# Side-chain changes in a minibinder against an actinomycete nuclear transport factor 2 family protein

The target was a nuclear transport factor 2 family protein from Actinomycetes.

Target sequence: MTSWRDTTSALAQNDMDGLLNAVLPFAEESLGKHGEFYPFGAAVSADGQTSFLGGDPALGENPNSDAVLGTLYEGVRSEAAGLRAAAFVADVRAGGSDAVRVELEHAEGVSLVVLLPYTRSRFKRTLEFGQMSVSAADLKVWTKGVKDS

Starting minibinder sequence: MEEKKWKFVRIKVDDDEEAVAVIPADVNVEEIEPRVDPSGRQYLWLRLDDGRELRMYLSPEMYDALVERLRRQ

The two are predicted to dock like this:
């Protein structure tokens, strides 16, 4: 299998592309303006409407990014019957470099991880993005198939 | 019994756009208010009926749309 697009419906491809295009600008803006962002997400409803998903540190707590991501995963899982695709976005380190990680999953059984490496110039205080990579990932939301008896 | 811990609360931002807050399944939102933190980040503040508070950070575009929508109501 050479590309996920070769075995994926046009609907799923459009949903995944749409989610990626919806979430990256916010991550890029947040990194540019504030140098950071808390994990967040987006979802496509069964009828095709895209929603922005906000995870949160509760007042009086100091949640880390893993806790925020966990909340988003659990929230989407609990609502999965009414959704058909989801994205989860985090600021990570991968291979010794900072990167924006976008996890994309579709109800048709497609799961991808997109990494967009970035660096900051120490002299110009500018944000530079590297080459985006896409790889297959394990399902984490739409894992339920009727299999056991 | 299910192990559901979280649920969606849908907040209409614009005619075609929703922001969704993920909150504990056993509480309800009591109050919603747009706010800005000390660093200038715009967020939706939510107070839950068990006394907890949540922040949902929004893009400037979503925040402005939400504020305008709330003003019309």
């Amino acid at each position: 299998m050479t590309s996920w697009r070769d075995t994926t419906s046009a609907l799923a491809q459009n949903d995944m592309d749409g989610l990626l295009n919806a979430v990256l600008p916010f991550a890029e803006e947040s990194l540019g303006k504030h140098g950071e962002f808390y994990p967040f997400g987006a979802a496509v409803s069964a009828d095709g409407q895209t929603s922005f998903l906000g995870g949160d540190p509760a007042l009086g707590e100091n949640p880390n990014s893993d806790a925020v991501l966990g909340t988003l995963y659990e929230g989407v899982r609990s609502e999965a019957a009414g959704l058909r695709a989801a994205a989860f976005v985090a600021d990570v380190r991968a291979g010794g470099s900072d990167a924006v990680r976008v996890e994309l999953e579709h109800a048709e059984g497609v799961s991808l991880v997109v990494l967009l490496p970035y660096t900051r110039s120490r002299f110009k205080r500018t944000l530079e993005f590297g080459q985006m990579s896409v790889s297959a990932a394990d399902l984490k939301v739409w894992t339920k198939g009727v299999k056991d008896s | 019994m299910e192990e559901k811990k979280w649920k969606f609360v849908r907040i209409k931002v614009d005619d075609d756009e929703e922001a969704v807050a993920v909150i504990p399944a056993d509480v309800n939102v009591e109050e919603i208010e747009p706010r800005v933190d000390p660093s200038g980040r715009q967020y939706l503040w939510l107070r839950l009926d068990d006394g907890r508070e949540l922040r949902m950070y929004l893009s400037p575009e979503m925040y402005d749309a939400l504020v305008e929508r709330l003003r019309r109501q």

All structures and binding effects described here were predicted by computation, and none represents an experimental measurement.

## 1. Design with p.Leu54Phe

The change p.Leu54Phe was predicted to boost binding. In the binder's fifth strand, leucine had rested against target Asp56, whereas phenylalanine also covered Gly55 and Pro57. A flat ring probably suited this loop because glycine leaves the backbone exposed and proline offers a nonpolar face. This design became the parent sequence.

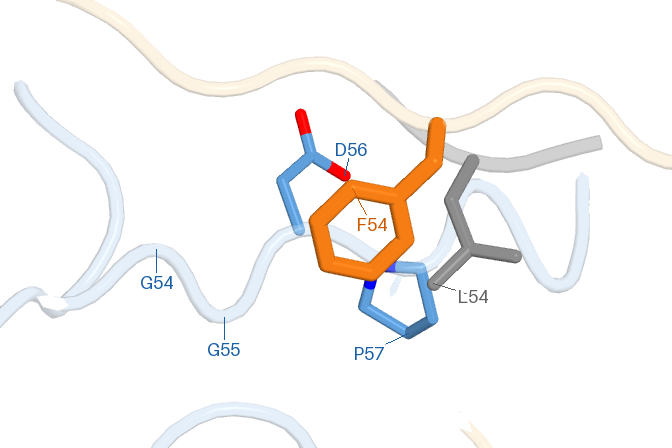
The p.Leu54Phe site with target Gly54, Gly55, Asp56 and Pro57, showing the old side chain in gray, the new in orange and target residues in blue. Dashes in these pictures mark polar contacts in a single prediction; the description keeps to bonds found in a majority of the models.

## 2. Design with p.Ala21Gly, p.Arg41Glu, p.Arg52Phe and p.Arg55Val

This combination was predicted to bind far worse than the parent. Binder Ala21 had grazed target Gly54, Arg41 had lain against His34, and Arg55 had shared a backbone hydrogen bond with Asp56; Arg52 had no stable partner. The variant could not be placed reliably. Glycine may have loosened the second strand, or the new glutamate may have repelled target Glu36, but neither effect was isolated.

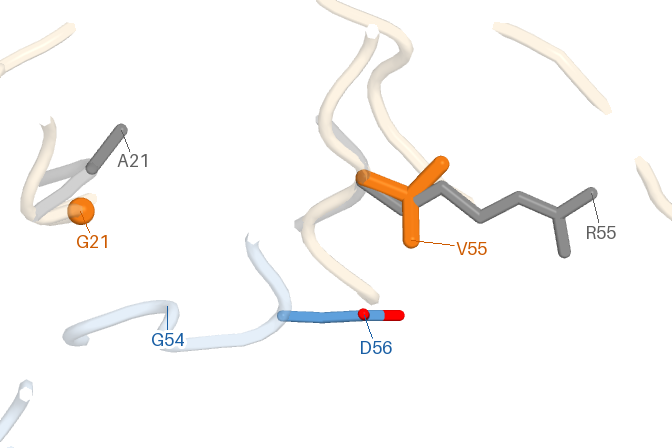
The p.Arg55Val and p.Ala21Gly sites with target Gly54 and Asp56, the variant superimposed on the parent's pose.

## 3. Design with p.Tyr57Asn and p.Met62Gln

Together, p.Tyr57Asn and p.Met62Gln came out behind in the prediction. Asn57 reached target Phe26, where tyrosine had made no consistent contact. In the binder's helix, however, Met62 had packed against target Phe52, and glutamine only skimmed that ring and Phe26. Binder Met56 also withdrew from target Phe52 and Leu53. Poorer nonpolar packing may explain the decline, although neither change could be blamed alone.

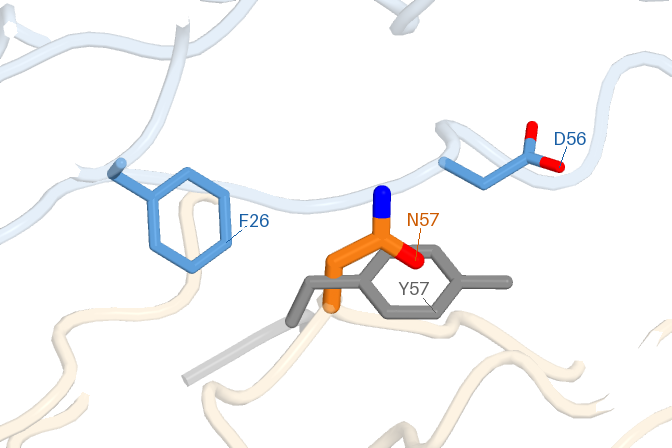
The p.Tyr57Asn site with target Phe26 and Asp56.

## 4. Design with p.Arg10Leu and p.Asp16Tyr

The pair p.Arg10Leu and p.Asp16Tyr was predicted to be strongly deleterious, and it yielded no dependable binding arrangement. Binder Arg10, in the first strand, had only brushed target Ser51 and Leu83, while Asp16, in a loop, had brushed Gln49. Such marginal contacts did not explain so large a loss.

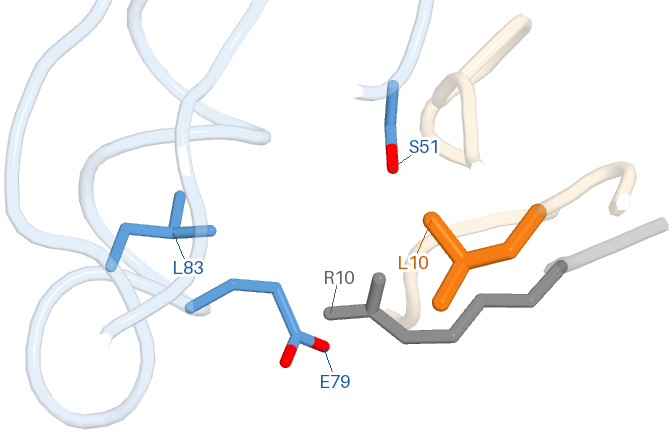
The p.Arg10Leu site with target Ser51, Glu79 and Leu83, the variant overlaid on the parent's pose.

## 5. Design with p.Trp6Tyr and p.Pro60Asp

With p.Trp6Tyr and p.Pro60Asp, the binder was predicted to bind better. Tyr6 preserved tryptophan's packing on target Thr71 and Glu74 and its backbone hydrogen bond to Ser78, but lacked its hydrogen bond to Glu74. In the binder's helix, Pro60 had held no lasting contact. Asp60 formed a salt bridge with target Lys33, and both packed against Glu29 and made a backbone hydrogen bond to it.

These gains plausibly outweighed the like charge of Glu29 and the loss of binder Met56's contact with target Leu53, though the changes were not tested separately. Both were carried into the new parent sequence.

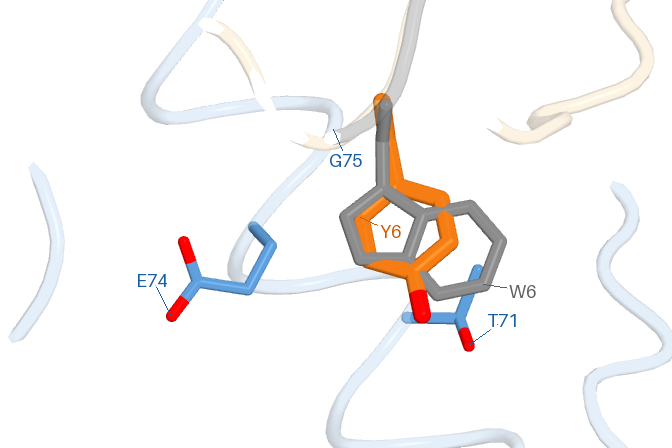
The p.Trp6Tyr site with target Thr71, Glu74 and Gly75.

## 6. Design with p.Glu53Val and p.Asp60Glu

These changes were predicted to be neutral, and the parent was retained. Binder Glu60 no longer packed on target Glu29, but kept the backbone hydrogen bond to it and the salt bridge with Lys33, suggesting that either acidic residue could serve. Binder position 53 merely exchanged a faint contact with target Leu59 for one with Asp56.

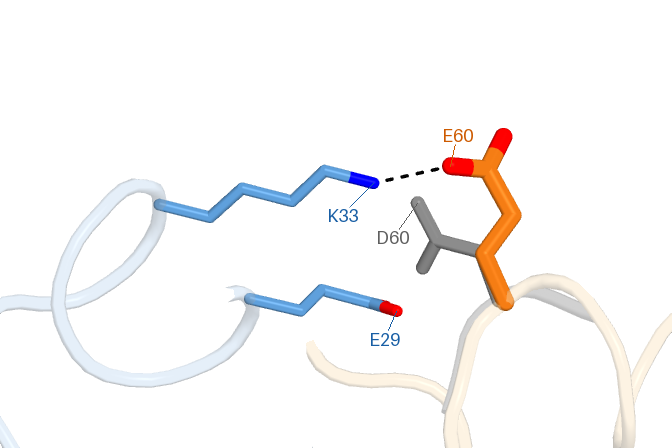
The p.Asp60Glu site with target Glu29 and Lys33.

## 7. Design with p.Val20Glu and p.Arg52Lys

Introducing p.Val20Glu and p.Arg52Lys was predicted to diminish binding sharply, leaving the complex without a well-defined geometry. Binder Val20 had paired its backbone with target Phe52 and Gly54 while its side chain lay on Leu53. Binder Arg52 had leaned on target Leu59. Since lysine resembles arginine, the likelier cause was the charge forced against a leucine where the two proteins' strands joined.

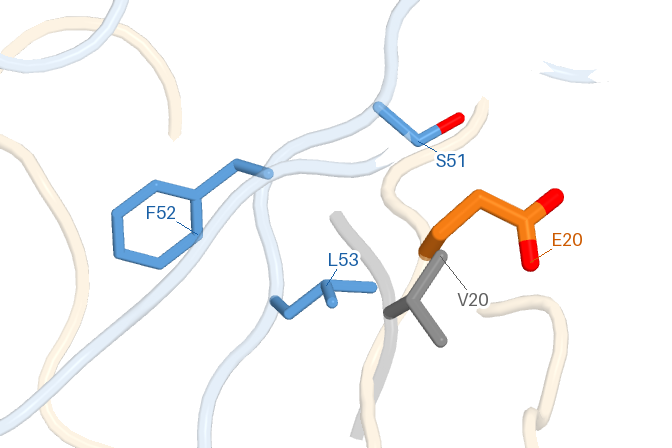
The p.Val20Glu site with target Ser51, Phe52 and Leu53, the variant superimposed on the parent's pose.

## 8. Design with p.Ala19Leu and p.Val22Ile

The design carrying p.Ala19Leu and p.Val22Ile, both in the second strand, came out ahead in the prediction. Leu19, like alanine, scarcely met target Phe52. Ile22 kept valine's backbone pairing with target Gly54 and extended its packing from Thr71 to Leu72 and Gly75, probably filling space beside the target helix.

Binder Glu18, Leu48 and Met56 also settled against target Ser51, Leu59 and Leu53, respectively, while Tyr6 lost its hydrogen bond to Ser78. The contacts pointed toward isoleucine without isolating its effect. This design became the parent sequence.

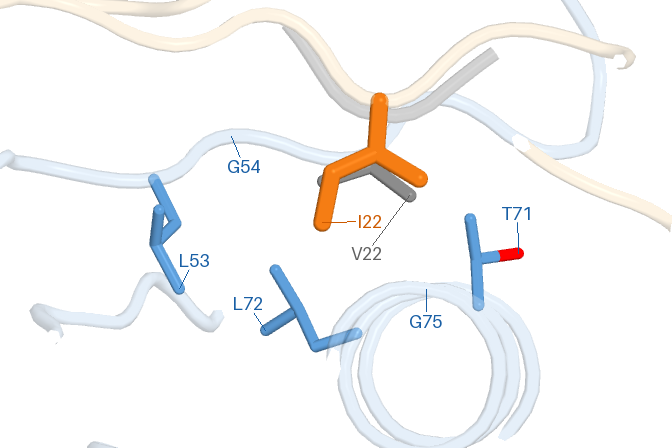
The p.Val22Ile site with target Leu53, Gly54, Thr71, Leu72 and Gly75.

## 9. Design with p.Phe54Tyr

The single change p.Phe54Tyr was predicted to be deleterious. Tyrosine hydrogen-bonded to the backbone of target Gly54 and Gly55 and still covered Gly55 and Asp56, but no longer packed on Gly54. Binder Tyr6 gained target Gly75, yet Pro24 and Leu48 left Leu59, and Arg55 lost its backbone hydrogen bond to Asp56. Accommodating the hydroxyl seemed to disturb more of the target loop than its new bonds repaid.

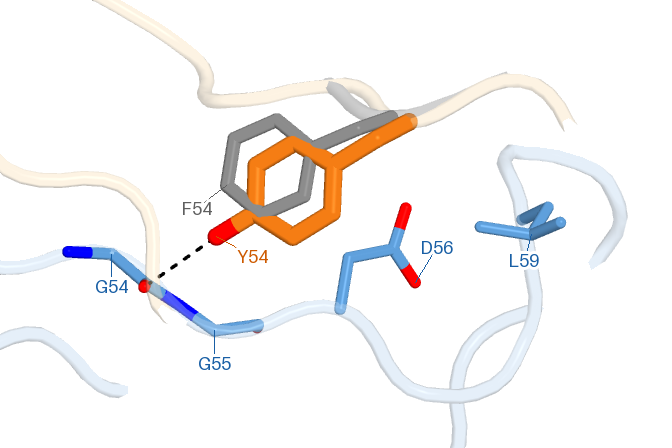
The p.Phe54Tyr site with target Gly54, Gly55, Asp56 and Leu59.

## 10. Design with p.Ile32Val and p.Arg41Trp

Predicted binding was essentially unchanged by p.Ile32Val and p.Arg41Trp, so neither was kept. Binder position 32 stayed clear of the target. In the fourth strand, Arg41 had packed on target His34 and formed a salt bridge with Glu36, whereas tryptophan lay against both. Aromatic packing apparently compensated for the lost charge pair.

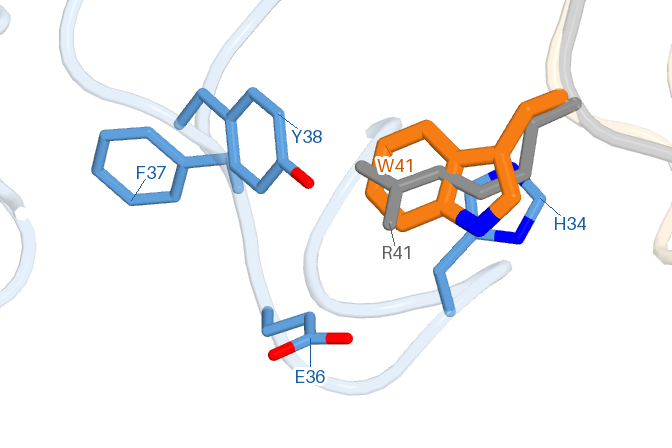
The p.Arg41Trp site with target His34, Glu36, Phe37 and Tyr38.

## 11. Design with p.Lys4Ala and p.Met62Gln

The changes p.Lys4Ala and p.Met62Gln were predicted to be neutral and were not adopted. Alanine gave up lysine's salt bridge with target Glu79 and most of its contact with Ser78, although binder Tyr6 recovered its hydrogen bond to that serine. Gln62 retained methionine's packing on target Phe52 but not on Phe26. Glutamine was thus tolerated here, so its effect in design 3 may have depended on the surrounding sequence.

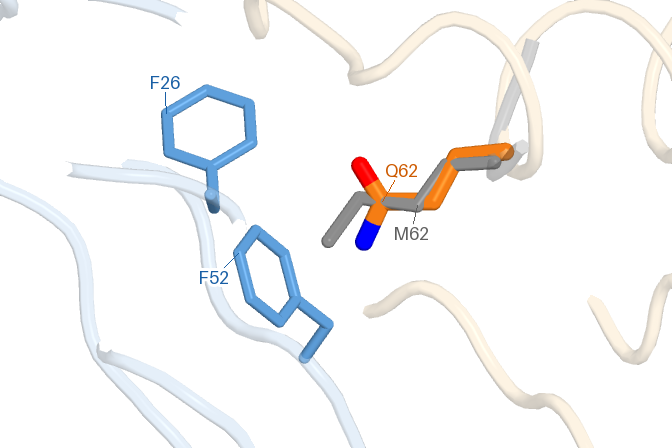
The p.Met62Gln site with target Phe26 and Phe52.

## 12. Design with p.Glu2Tyr

With p.Glu2Tyr, the design came out level with the parent in the prediction and was set aside. Neither residue at this position near the binder's amino terminus engaged the target consistently, so the ring presumably had nothing to pack against.

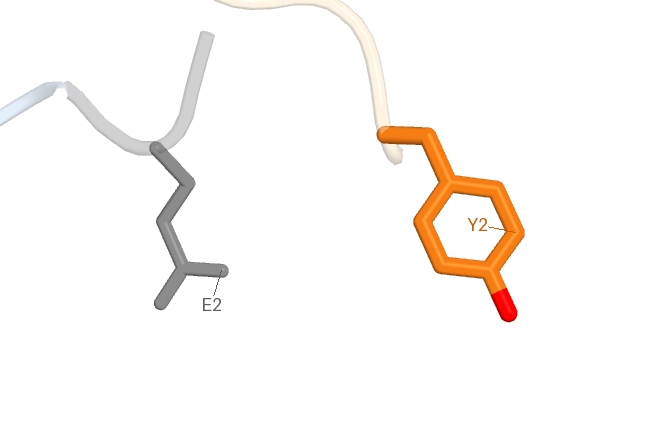
The p.Glu2Tyr site, with the parent overlaid on the new pose and no target residue near enough to draw.

## 13. Design with p.Tyr6Thr and p.Asp16Leu

The combination of p.Tyr6Thr and p.Asp16Leu was predicted to bind about as well as the parent, which remained in place. Tyrosine's packing on target Thr71 and Glu74 gave way to light contacts with Glu74, Gly75 and Ser78. Leu16 lacked aspartate's backbone hydrogen bond to target Gln49 and only grazed it and Thr50. Neither original interaction appeared essential.

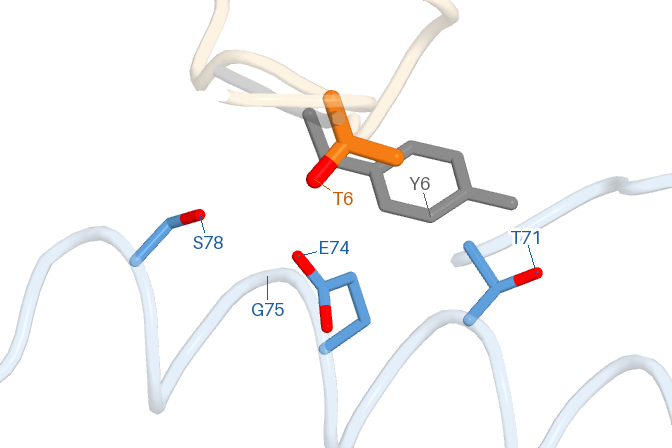
The p.Tyr6Thr site with target Thr71, Glu74, Gly75 and Ser78.

## 14. Design with p.Lys5His, p.Ile22Trp, p.Arg52Ile and p.Ser59Tyr

These changes were predicted to diminish binding greatly, and no credible docked structure emerged. In the parent, binder Lys5 had formed a salt bridge with target Glu74, Arg52 had contacted Leu59, and Ser59 had rested on Phe26. Ile22 had fitted against target Thr71, Leu72 and Gly75. Tryptophan may have been too large for that space, but any of the changes could have contributed.

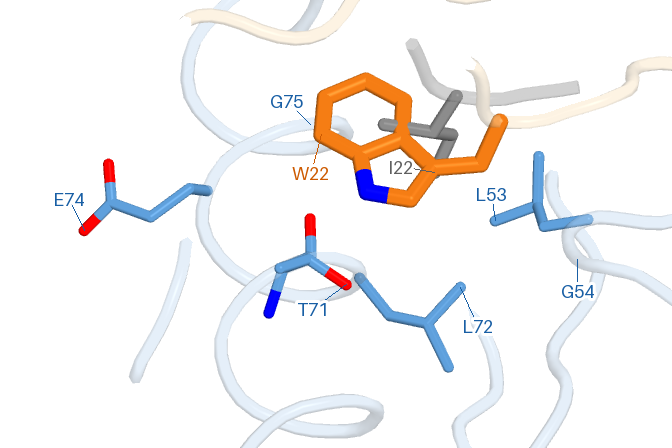
The p.Ile22Trp site with target Leu53, Gly54, Thr71, Leu72, Glu74 and Gly75.

## 15. Design with p.Glu17Phe and p.Ile22Tyr

The pair p.Glu17Phe and p.Ile22Tyr came out far behind in the prediction. Phe17 lay on target Phe52, as glutamate had. Tyr22 kept the backbone pairing with target Gly54 and the packing on Leu72 and Gly75, but traded Thr71 for Leu53 and Val76. Binder Phe8 lost target Leu53 and Leu83, and Arg55 lost its hydrogen bond to Asp56. The tyrosine probably intruded on the surface used by Phe8, consistent with a size limit at position 22, though it was not tested alone.

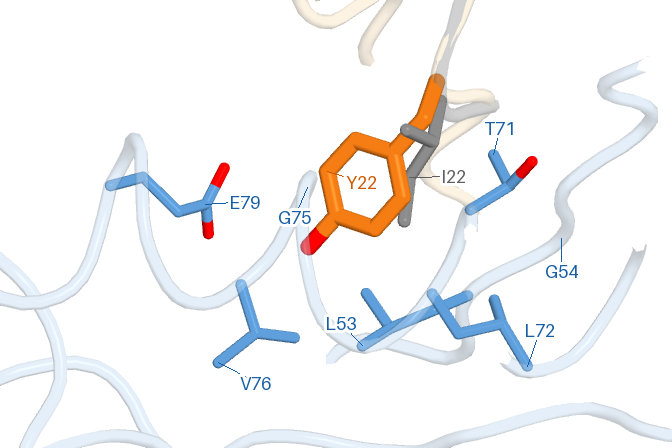
The p.Ile22Tyr site with target Leu53, Gly54, Thr71, Leu72, Gly75, Val76 and Glu79.

## 16. Design with p.Leu48Pro and p.Glu53Trp

A binder with p.Leu48Pro and p.Glu53Trp was predicted to bind worse. Pro48 still touched target Leu59. Trp53 replaced glutamate's faint loop contacts with backbone pairing to target Leu59 and packing on Glu61. Binder Tyr6, Ile22 and Ile23 gained contacts with target Pro57, Asp56 and Leu59, respectively, but Phe8 left Leu53 and Arg55 lost its bond to Asp56. This pattern suggested a rearranged target loop that fitted less well; proline may also have strained the binder's fourth strand.

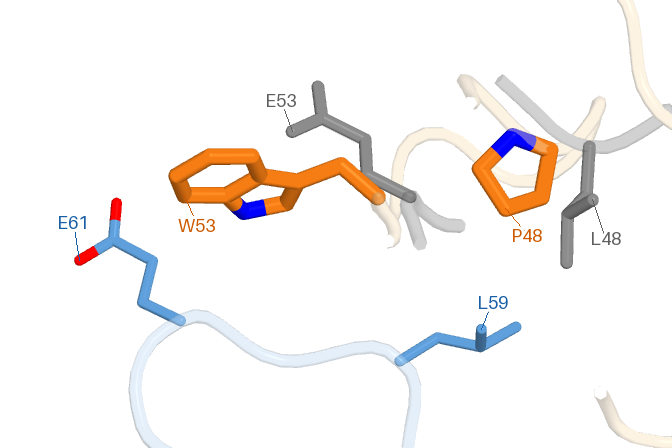
The p.Glu53Trp and p.Leu48Pro sites with target Leu59 and Glu61.

## 17. Design with p.Lys4Ala, p.Arg41Trp, p.Tyr57Asn and p.Arg69Trp

This set of changes was predicted to be beneficial and was retained. Trp41 replaced arginine's contact with target His34 and salt bridge to Glu36 with broad packing across Ser30, His34, Glu36 and Phe37. Ala4 again forfeited the salt bridge to target Glu79. Asn57 only skimmed target Phe26 and Tyr38, whereas tyrosine had packed on Tyr38. Position 69 stayed off the interface, and binder Pro24 lost target Leu59.

Trp41 reached further than in design 10, perhaps because the smaller Asn57 made room. However, no change was isolated, and all but p.Arg69Trp had appeared in designs predicted to be neutral or deleterious.

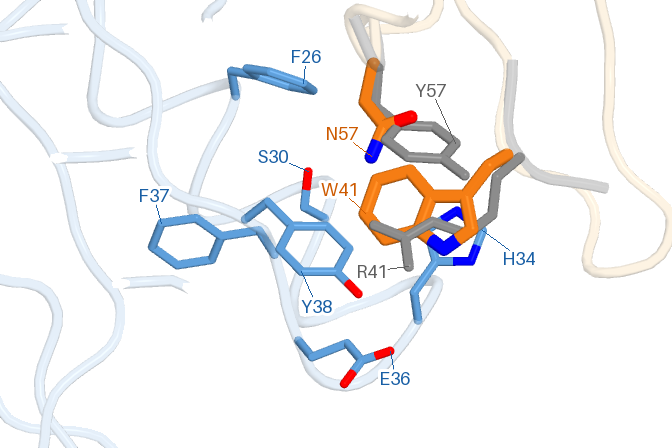
The p.Arg41Trp and p.Tyr57Asn sites with target Phe26, Ser30, His34, Glu36, Phe37 and Tyr38.

## What the predictions favored

Design 17 was the best overall, with a confidently modelled interface and far better predicted binding than the starting minibinder. It carried p.Lys4Ala, p.Trp6Tyr, p.Ala19Leu, p.Val22Ile, p.Arg41Trp, p.Leu54Phe, p.Tyr57Asn, p.Pro60Asp and p.Arg69Trp.

Final sequence: MEEAKYKFVRIKVDDDEELVAIIPADVNVEEIEPRVDPSGWQYLWLRLDDGREFRMNLSDEMYDALVEWLRRQ

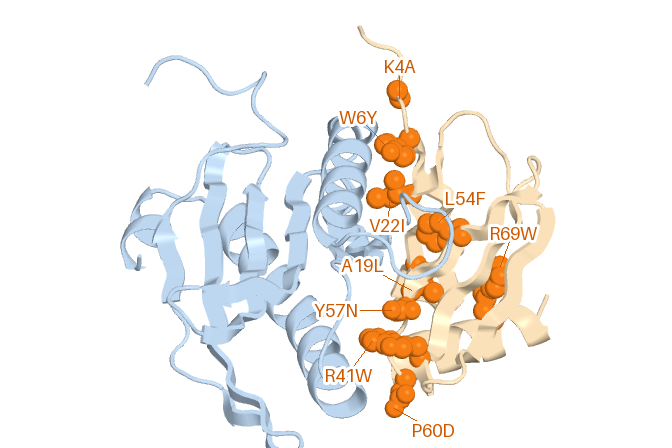
The whole final complex, with the target pale blue, the binder pale orange and side chains differing from the start as orange spheres.

The predictions favored a binder strand whose backbone, at Glu18, Val20 and Ile22, paired with target Phe52 and Gly54. Compact, branched nonpolar side chains suited binder positions 20 and 22, beside Phe8, which covered target Leu53, Gly75, Val76, Glu79 and Leu83. Binder Met56 and Met62 lay against target Phe52. At binder position 54, phenylalanine was preferred over leucine and tyrosine against the target's Gly54 to Asp56 stretch.

Further out, the models supported an acidic residue at binder position 60 opposite target Lys33 and, in the right surroundings, tryptophan at 41 against His34 and Phe37. Binder positions 2, 4 and 6 appeared permissive.

The predictions argued against a charge at binder position 20, a large aromatic ring at 22 and a hydroxyl on the ring at 54, although only the last was tested alone. They also disfavored new contacts won at the expense of Phe8's packing on target Leu53 or Arg55's backbone hydrogen bond to target Asp56.